Antibody mutations against a bacterial HPr protein

The target is an HPr family phosphocarrier protein from a Planctomycetota bacterium: MSEEVQAEVVLKNKYGLHARPATLIAQTAKPFRSTISLEKDGTRVDAKSIFGMLTLAAESGSRLIITARGEDASEAVARLSEVIESFDVDD

The starting antibody Fv, numbered sequentially along each chain, is: VH: QVQLKESGPGLVAPSQSLSITCTVSGFSLSDAAVNWIRQPPGKGLEWLGMILRSGRTYYNSALKSRLSITKDNSKSQVFLKMNSLQTDDTARYYCARYRRFLFRETYKAYWGQGTLVTVSA VL: DIQMTQTTSSLSASLGDRVTISCRASHDITGKLNWYQQKPDGTLKLLIYYTDNLHSGVPSRFSGSGSGTDYSLTISNLEQEDVATYFCQQRGWVEMTFGGGTKLEIK

Computed backbone of the complex, before any changes:
Amino acid sequence: MSEEVQAEVVLKNKYGLHARPATLIAQTAKPFRSTISLEKDGTRVDAKSIFGMLTLAAESGSRLIITARGEDASEAVARLSEVIESFDVDD
Amino acid sequence: QVQLKESGPGLVAPSQSLSITCTVSGFSLSDAAVNWIRQPPGKGLEWLGMILRSGRTYYNSALKSRLSITKDNSKSQVFLKMNSLQTDDTARYYCARYRRFLFRETYKAYWGQGTLVTVSA
Amino acid sequence: DIQMTQTTSSLSASLGDRVTISCRASHDITGKLNWYQQKPDGTLKLLIYYTDNLHSGVPSRFSGSGSGTDYSLTISNLEQEDVATYFCQQRGWVEMTFGGGTKLEIK
């Protein structure tokens, strides 16, 4: 059907998905035309929404699934994976 | 102190394969991505690809069919392989790491010194 | 693919001058643009990240500006140590691309 791209990432930063990483993820996601979601334990939120992502309450070590659908979905998943994997472990 | 150092063959004949090793210290490859970039003599920089801490790889689409990036976390080594070399693949090859600091909102970029590879008939 | 264009390939200026180096992206890169200095010995140094953020240890006479597709690096009060080639680099897409470089010489 419509093309969907997924990737799994693990949060390694000490304080998990707090406002700073949520802001960076949203800023990275927003220019992409694809719809993009972040999922933890079956709960799925909009990766372009800071507030939505904060509701995941994802802690350090959380396994997250990035899903994108749209013409730039592969680039979006790749870029968000790189950003999340770039978080300093001491943050 | 983060360091990256490239080691390559120096001279390679056309149609052969290139293998370059990036040896890193001061960080773990399980925590960081590594990028490969090259610069032909007298020309600009060309990104070749990267390998994420997870092992997932991404390549320059123009070169993707000829490139392979792998790593060995236990040896602190990243490997670049490029097939079907031609003379215009002559370049200085660099490995590089970029690091983001969330609380300081800064980047740091760490580059190796590069290794020259000459492809000569 | 994103193309990064630096239309000026070389530039000559005098000590103390203010110079501006331009970089244009083929697509909106939303400010995710870095500037690098490459000294004549080939060493690369990050100067500016995210359009206008000065990297640690870089003199304040360097500054960046721009948005969308158009970006600039400005060097005020040019010094001899600024003899180098300057590259812009986009990070808005997974495929990083660099401009062709602008070689700065002092006369």

All structures and binding effects here are model predictions, not experimental findings.

What does heavy A33V do, at a CDR-H1 alanine with no steady target contact? The design is a far better predicted binder and becomes the reference. The valine rests against the target's S86, probably filling space that alanine leaves empty, although heavy S30 loses a backbone hydrogen bond to target K12.

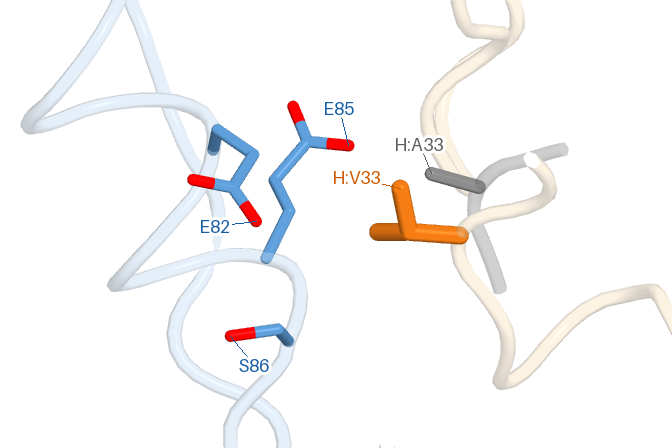
Heavy A33V beside target E82, E85 and S86, with the old side chain gray, the new one orange and target residues blue. Only one of the repeated predictions is pictured each time, with dashes for its possible hydrogen bonds; the text counts only contacts that most of the models share.

How do heavy L102D and R104G fare together in CDR-H3? The leucine touches target P21, F87 and D91, while the arginine has no lasting partner. The pair underperforms badly in silico. No reliable binding arrangement emerges, so contacts cannot tell us why.

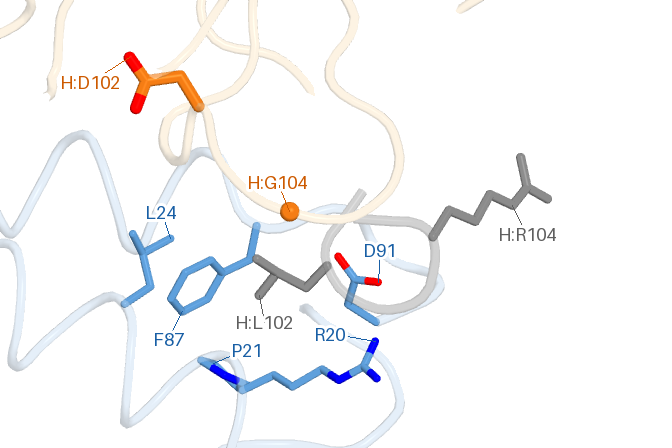
Heavy L102D and R104G with target R20, P21, F87 and D91.

What if heavy L102D comes with F103Y, replacing a ring that lies against target H18, R20 and D91? Predicted binding is about unchanged, and the reference stays. The aspartate forms a salt bridge with target R20, and the tyrosine hydrogen-bonds to N13. These polar gains may just offset the leucine's lost packing.

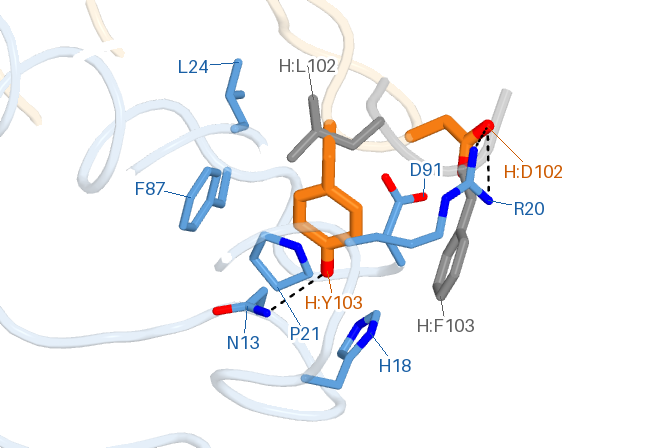
Heavy L102D and F103Y with target N13, H18, R20 and D91.

What about heavy D31N with light M96K? The aspartate pairs with target K12 and touches V89, and the methionine makes no regular contact. By the model, this design is much less likely to bind. It finds no dependable placement, leaving the cause open.

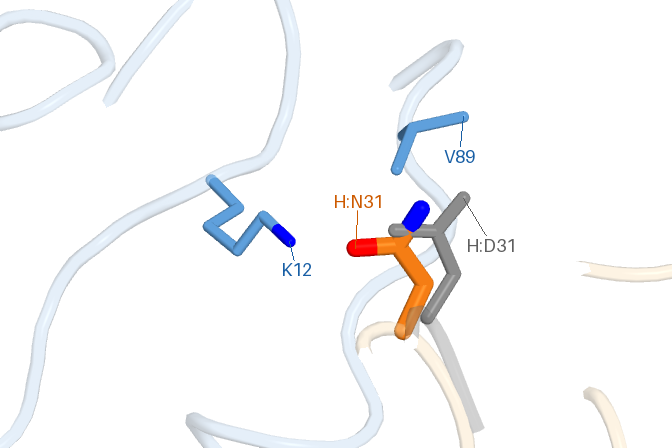
Heavy D31N with target K12 and V89.

What does heavy F103Y do alone, adding a hydroxyl to the ring beside target H18, R20 and D91? The design performs about the same in silico. The tyrosine keeps only the D91 contact, and its hydroxyl finds no steady partner, suggesting that it adds little here.

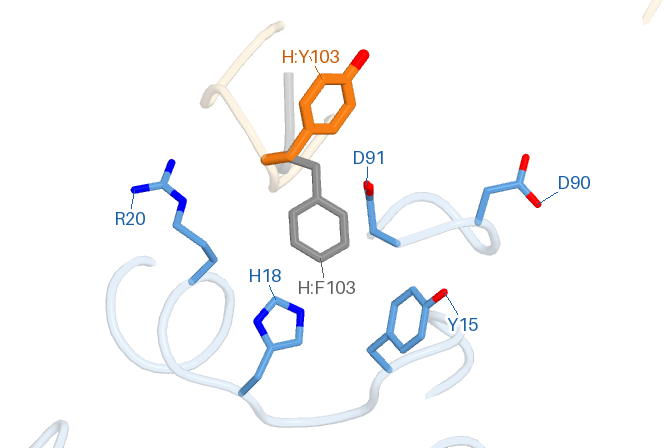
Heavy F103Y with target H18, R20 and D91.

And heavy D31N alone, at the salt bridge to target K12? Expected binding hardly moves. Asparagine hydrogen-bonds to K12 and still touches V89, so the charge seems dispensable. The earlier setback therefore points to light M96K in that setting, or to the combination.

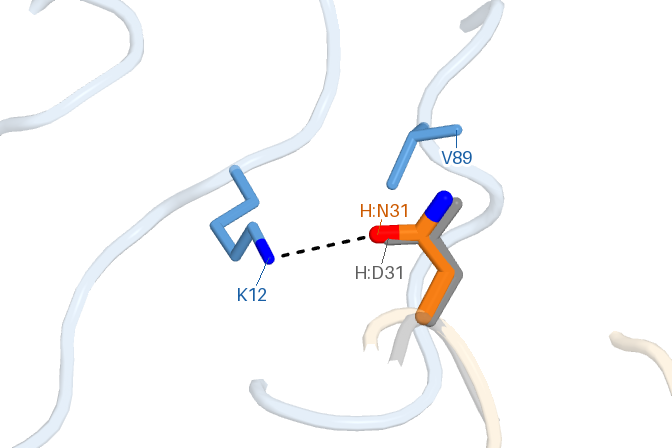
Heavy D31N beside target K12 and V89.

What happens with heavy S54Y and F103N? The serine hydrogen-bonds to target E85, and the phenylalanine meets H18, R20 and D91. The result is a much poorer predicted binder, which the model cannot place with confidence. Crowding at E85 or losing the ring could each be responsible.

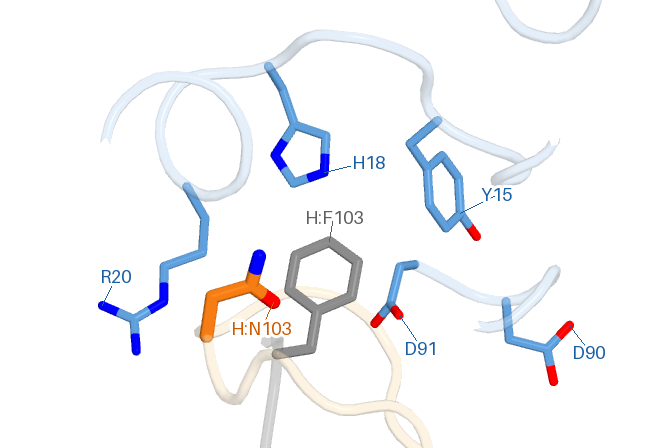
Heavy F103N with target H18, R20 and D91.

How about heavy L52W with F103I, changing that same ring and a leucine lying across target S81, E82 and E85? This design is expected to be a far weaker binder. The antibody shifts, position 52 loses S81, and heavy V33 and M50 leave target S86 and E82. Tryptophan may be too bulky for this helix face, though the isoleucine, which loses H18, could contribute.

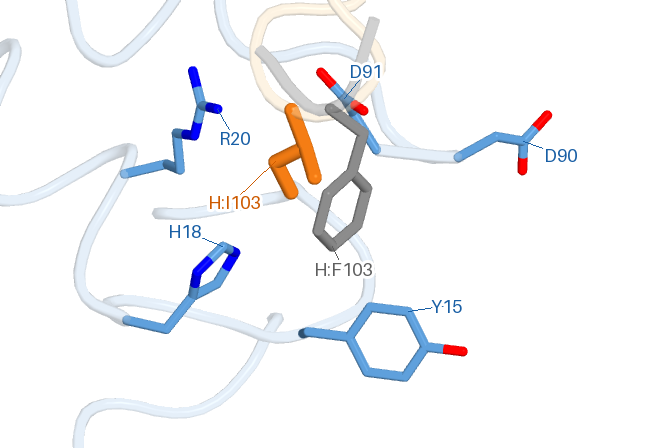
Heavy F103I with target H18, R20 and D91.

What comes of heavy L102D with light K32Q? The leucine sits against target P21, F87 and D91, and the lysine hydrogen-bonds to the target's Q27 backbone. The pair outperforms the reference in silico and replaces it. The aspartate makes a salt bridge with target R20 and keeps the backbone bond to D91, while the glutamine hydrogen-bonds to R79. A less positive surface plausibly suits those arginines, but neither mutation can claim the gain alone.

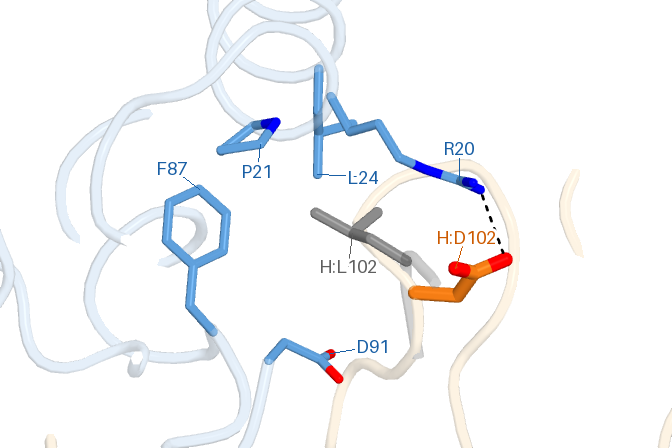
Heavy L102D with target R20, P21, F87 and D91.

What do light T30G and G92M change? The threonine rests on target P31, and the glycine only grazes F32 and R79. Predicted binding stays level, so neither is kept. Position 30 nearly lets go of P31 while the methionine settles onto P31 and F32, perhaps an even trade.

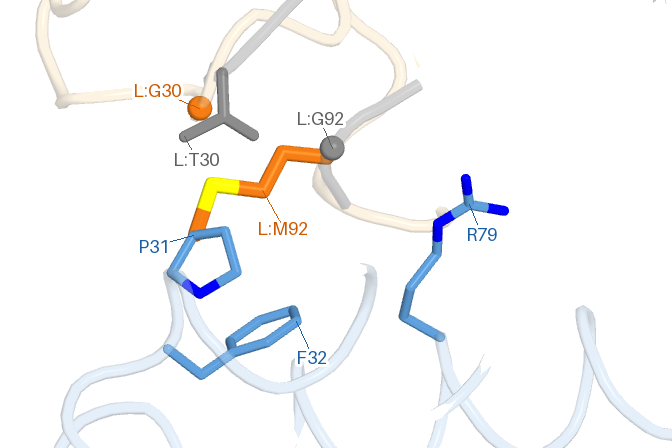
Light T30G and G92M with target P31, F32 and R79.

How do heavy F103Y and R104G behave on this reference? The phenylalanine now nestles among target N13, H18, R20, P21, F87 and D91, and the arginine sits near the similarly charged R20. The design is a poorer predicted binder. The tyrosine moves to target Y15, and both new residues bond to R20 through their backbones, but heavy D102 loses its bonds to R20 and D91. That rearrangement probably costs more than it returns.

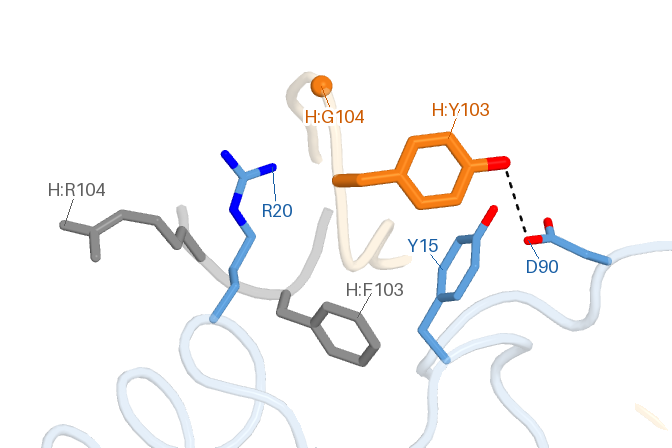
Heavy F103Y and R104G with target Y15, R20 and D90.

What about heavy F103Y alone, with the ring starting from that same site? It is less likely to bind, by the model. Tyrosine touches only target R20, and heavy D102 again loses its bonds. A substitution tolerated earlier seems to fit less well once the phenylalanine is so closely surrounded.

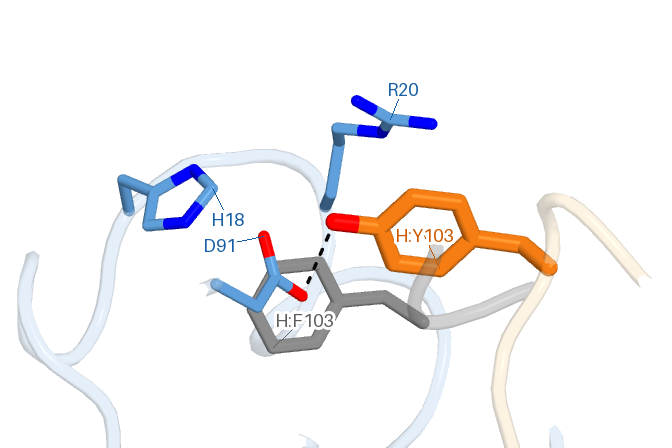
Heavy F103Y with target H18, R20 and D91.

What does light R91E do? This arginine forms a salt bridge with target E82 and a backbone hydrogen bond with R79, whose charge it shares. The design is expected to be a much weaker binder, and no convincing complex appears. Glutamate might suit R79, but it presumably turns attraction to E82 into repulsion.

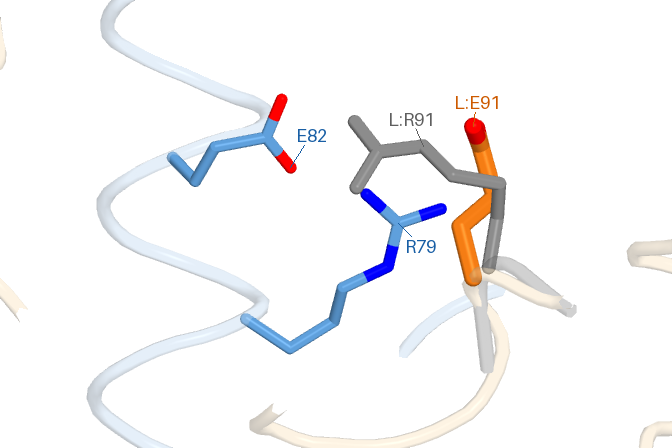
Light R91E with target R79 and E82.

How do heavy R56Q and Y58F fare? The arginine binds target E85 and the E8 backbone, and the tyrosine leans on A78. The pair underperforms in silico. Phenylalanine preserves the A78 contact, whereas glutamine holds nothing steadily, making the lost arginine the likelier cause.

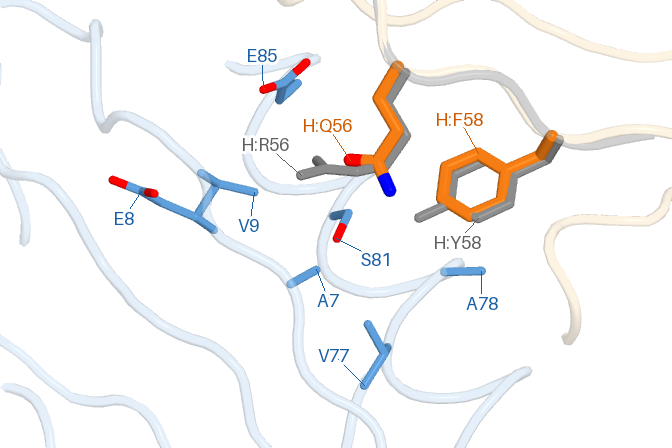
Heavy R56Q and Y58F with target E8, A78 and E85.

What if heavy F103L and R104L replace the enclosed ring and the arginine near target R20? The design is a poorer predicted binder. Leucine 103 reaches only R20, leucine 104 finds no partner, and heavy D102 loses its backbone bond to target D91. Removing a repulsion apparently cannot make up for the ring's broad contact.

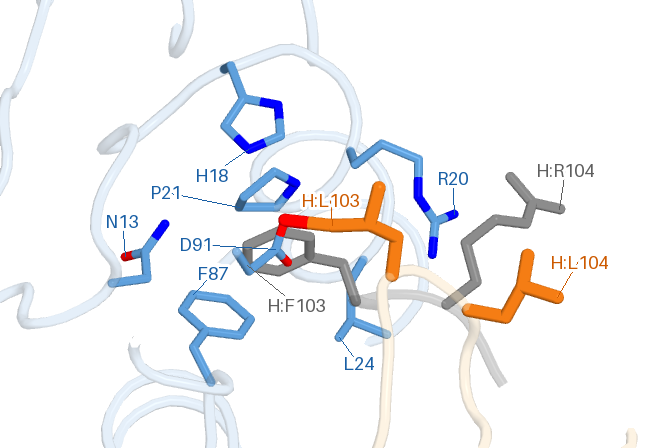
Heavy F103L and R104L with target N13, H18, R20, P21 and F87.

What follows from heavy R53L and R100D? R53 hydrogen-bonds to the target backbone at I84, E85 and F87, close to K12. R100 touches target L24 and hydrogen-bonds to S86, close to R79. The model finds the design far less likely to bind. The aspartate gains a salt bridge with R79 and the leucine still touches K12 and E85, but the arginines' side-chain hydrogen bonds vanish, as do those of heavy D102. These bonds seem to outweigh the relief from nearby positive charges.

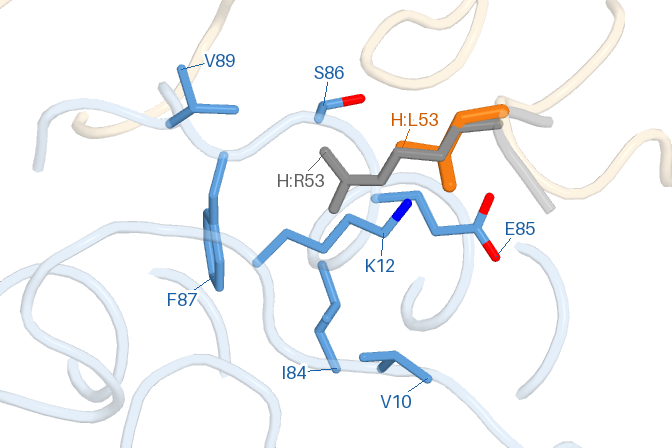
Heavy R53L with target K12, I84, E85 and F87.

And heavy L52I with Y58D, where the leucine spans target S81, E82 and E85 and the tyrosine covers A78? The design is expected to be a far weaker binder. Isoleucine retains only E85, aspartate scarcely reaches A78, and heavy R53 and R56 lose hydrogen bonds. Altered shape and added negative charge beside an acidic helix may both hurt.

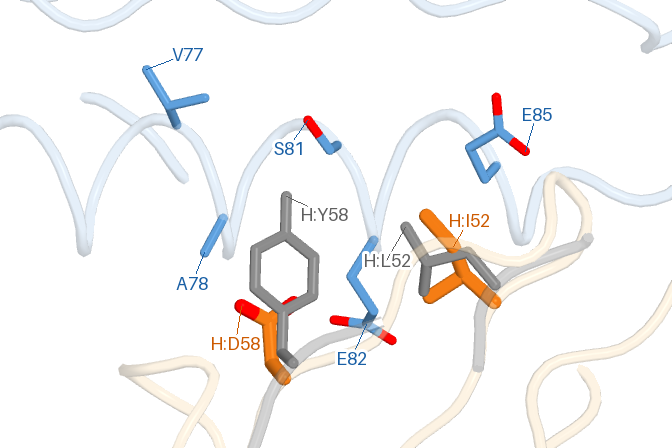
Heavy L52I and Y58D with target A78, S81, E82 and E85.

What do light G92M and M96K do together? The glycine just brushes target F32 and R79, and methionine 96 has no stable contact. The design is a better predicted binder and becomes the reference. The lysine takes over the salt bridge to target E82 from light R91, while the new methionine only skims P31, F32 and R79. The lysine may be better placed for E82, but it was never tested alone and fared badly in an earlier pairing, so its value seems to depend on context.

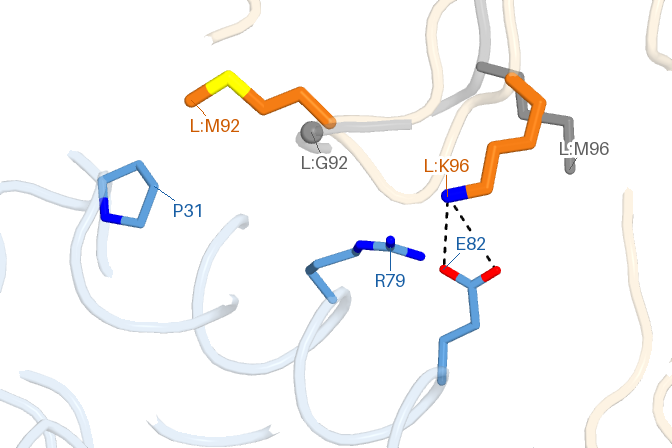
Light G92M and M96K with target P31, R79 and E82.

This is the best design overall, a far better predicted binder than the start. It carries heavy A33V and L102D, and light K32Q, G92M and M96K: VH: QVQLKESGPGLVAPSQSLSITCTVSGFSLSDAVVNWIRQPPGKGLEWLGMILRSGRTYYNSALKSRLSITKDNSKSQVFLKMNSLQTDDTARYYCARYRRFDFRETYKAYWGQGTLVTVSA VL: DIQMTQTTSSLSASLGDRVTISCRASHDITGQLNWYQQKPDGTLKLLIYYTDNLHSGVPSRFSGSGSGTDYSLTISNLEQEDVATYFCQQRMWVEKTFGGGTKLEIK

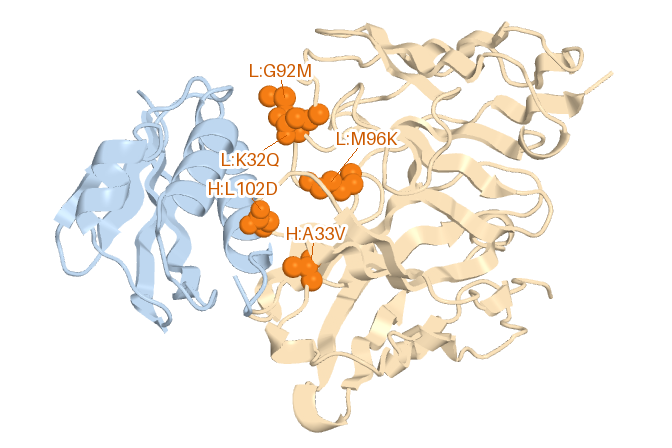
The final complex, with the target pale blue, the binder pale orange and the changed side chains as orange spheres.

The predictions favor a close fit along the target helix from A78 to S86: valine at heavy 33 against S86, leucine at heavy 52 across S81, E82 and E85, and an aromatic ring at heavy 58 over A78. They favor positive partners for its glutamates, with heavy R56 at E85 and light K96 or R91 at E82. Heavy R53 and S54 supply hydrogen bonds around E85, and heavy R99 pairs with target D88.

Around target R20, they favor phenylalanine at heavy 103 and, in the right company, aspartate at heavy 102. They disfavor an acid at light 91, replacing that well-seated phenylalanine, and designs that reshape heavy 52 or enlarge heavy 54, although those last changes came only in pairs. They also caution against removing hydrogen-bonded arginines merely because another positive charge is nearby.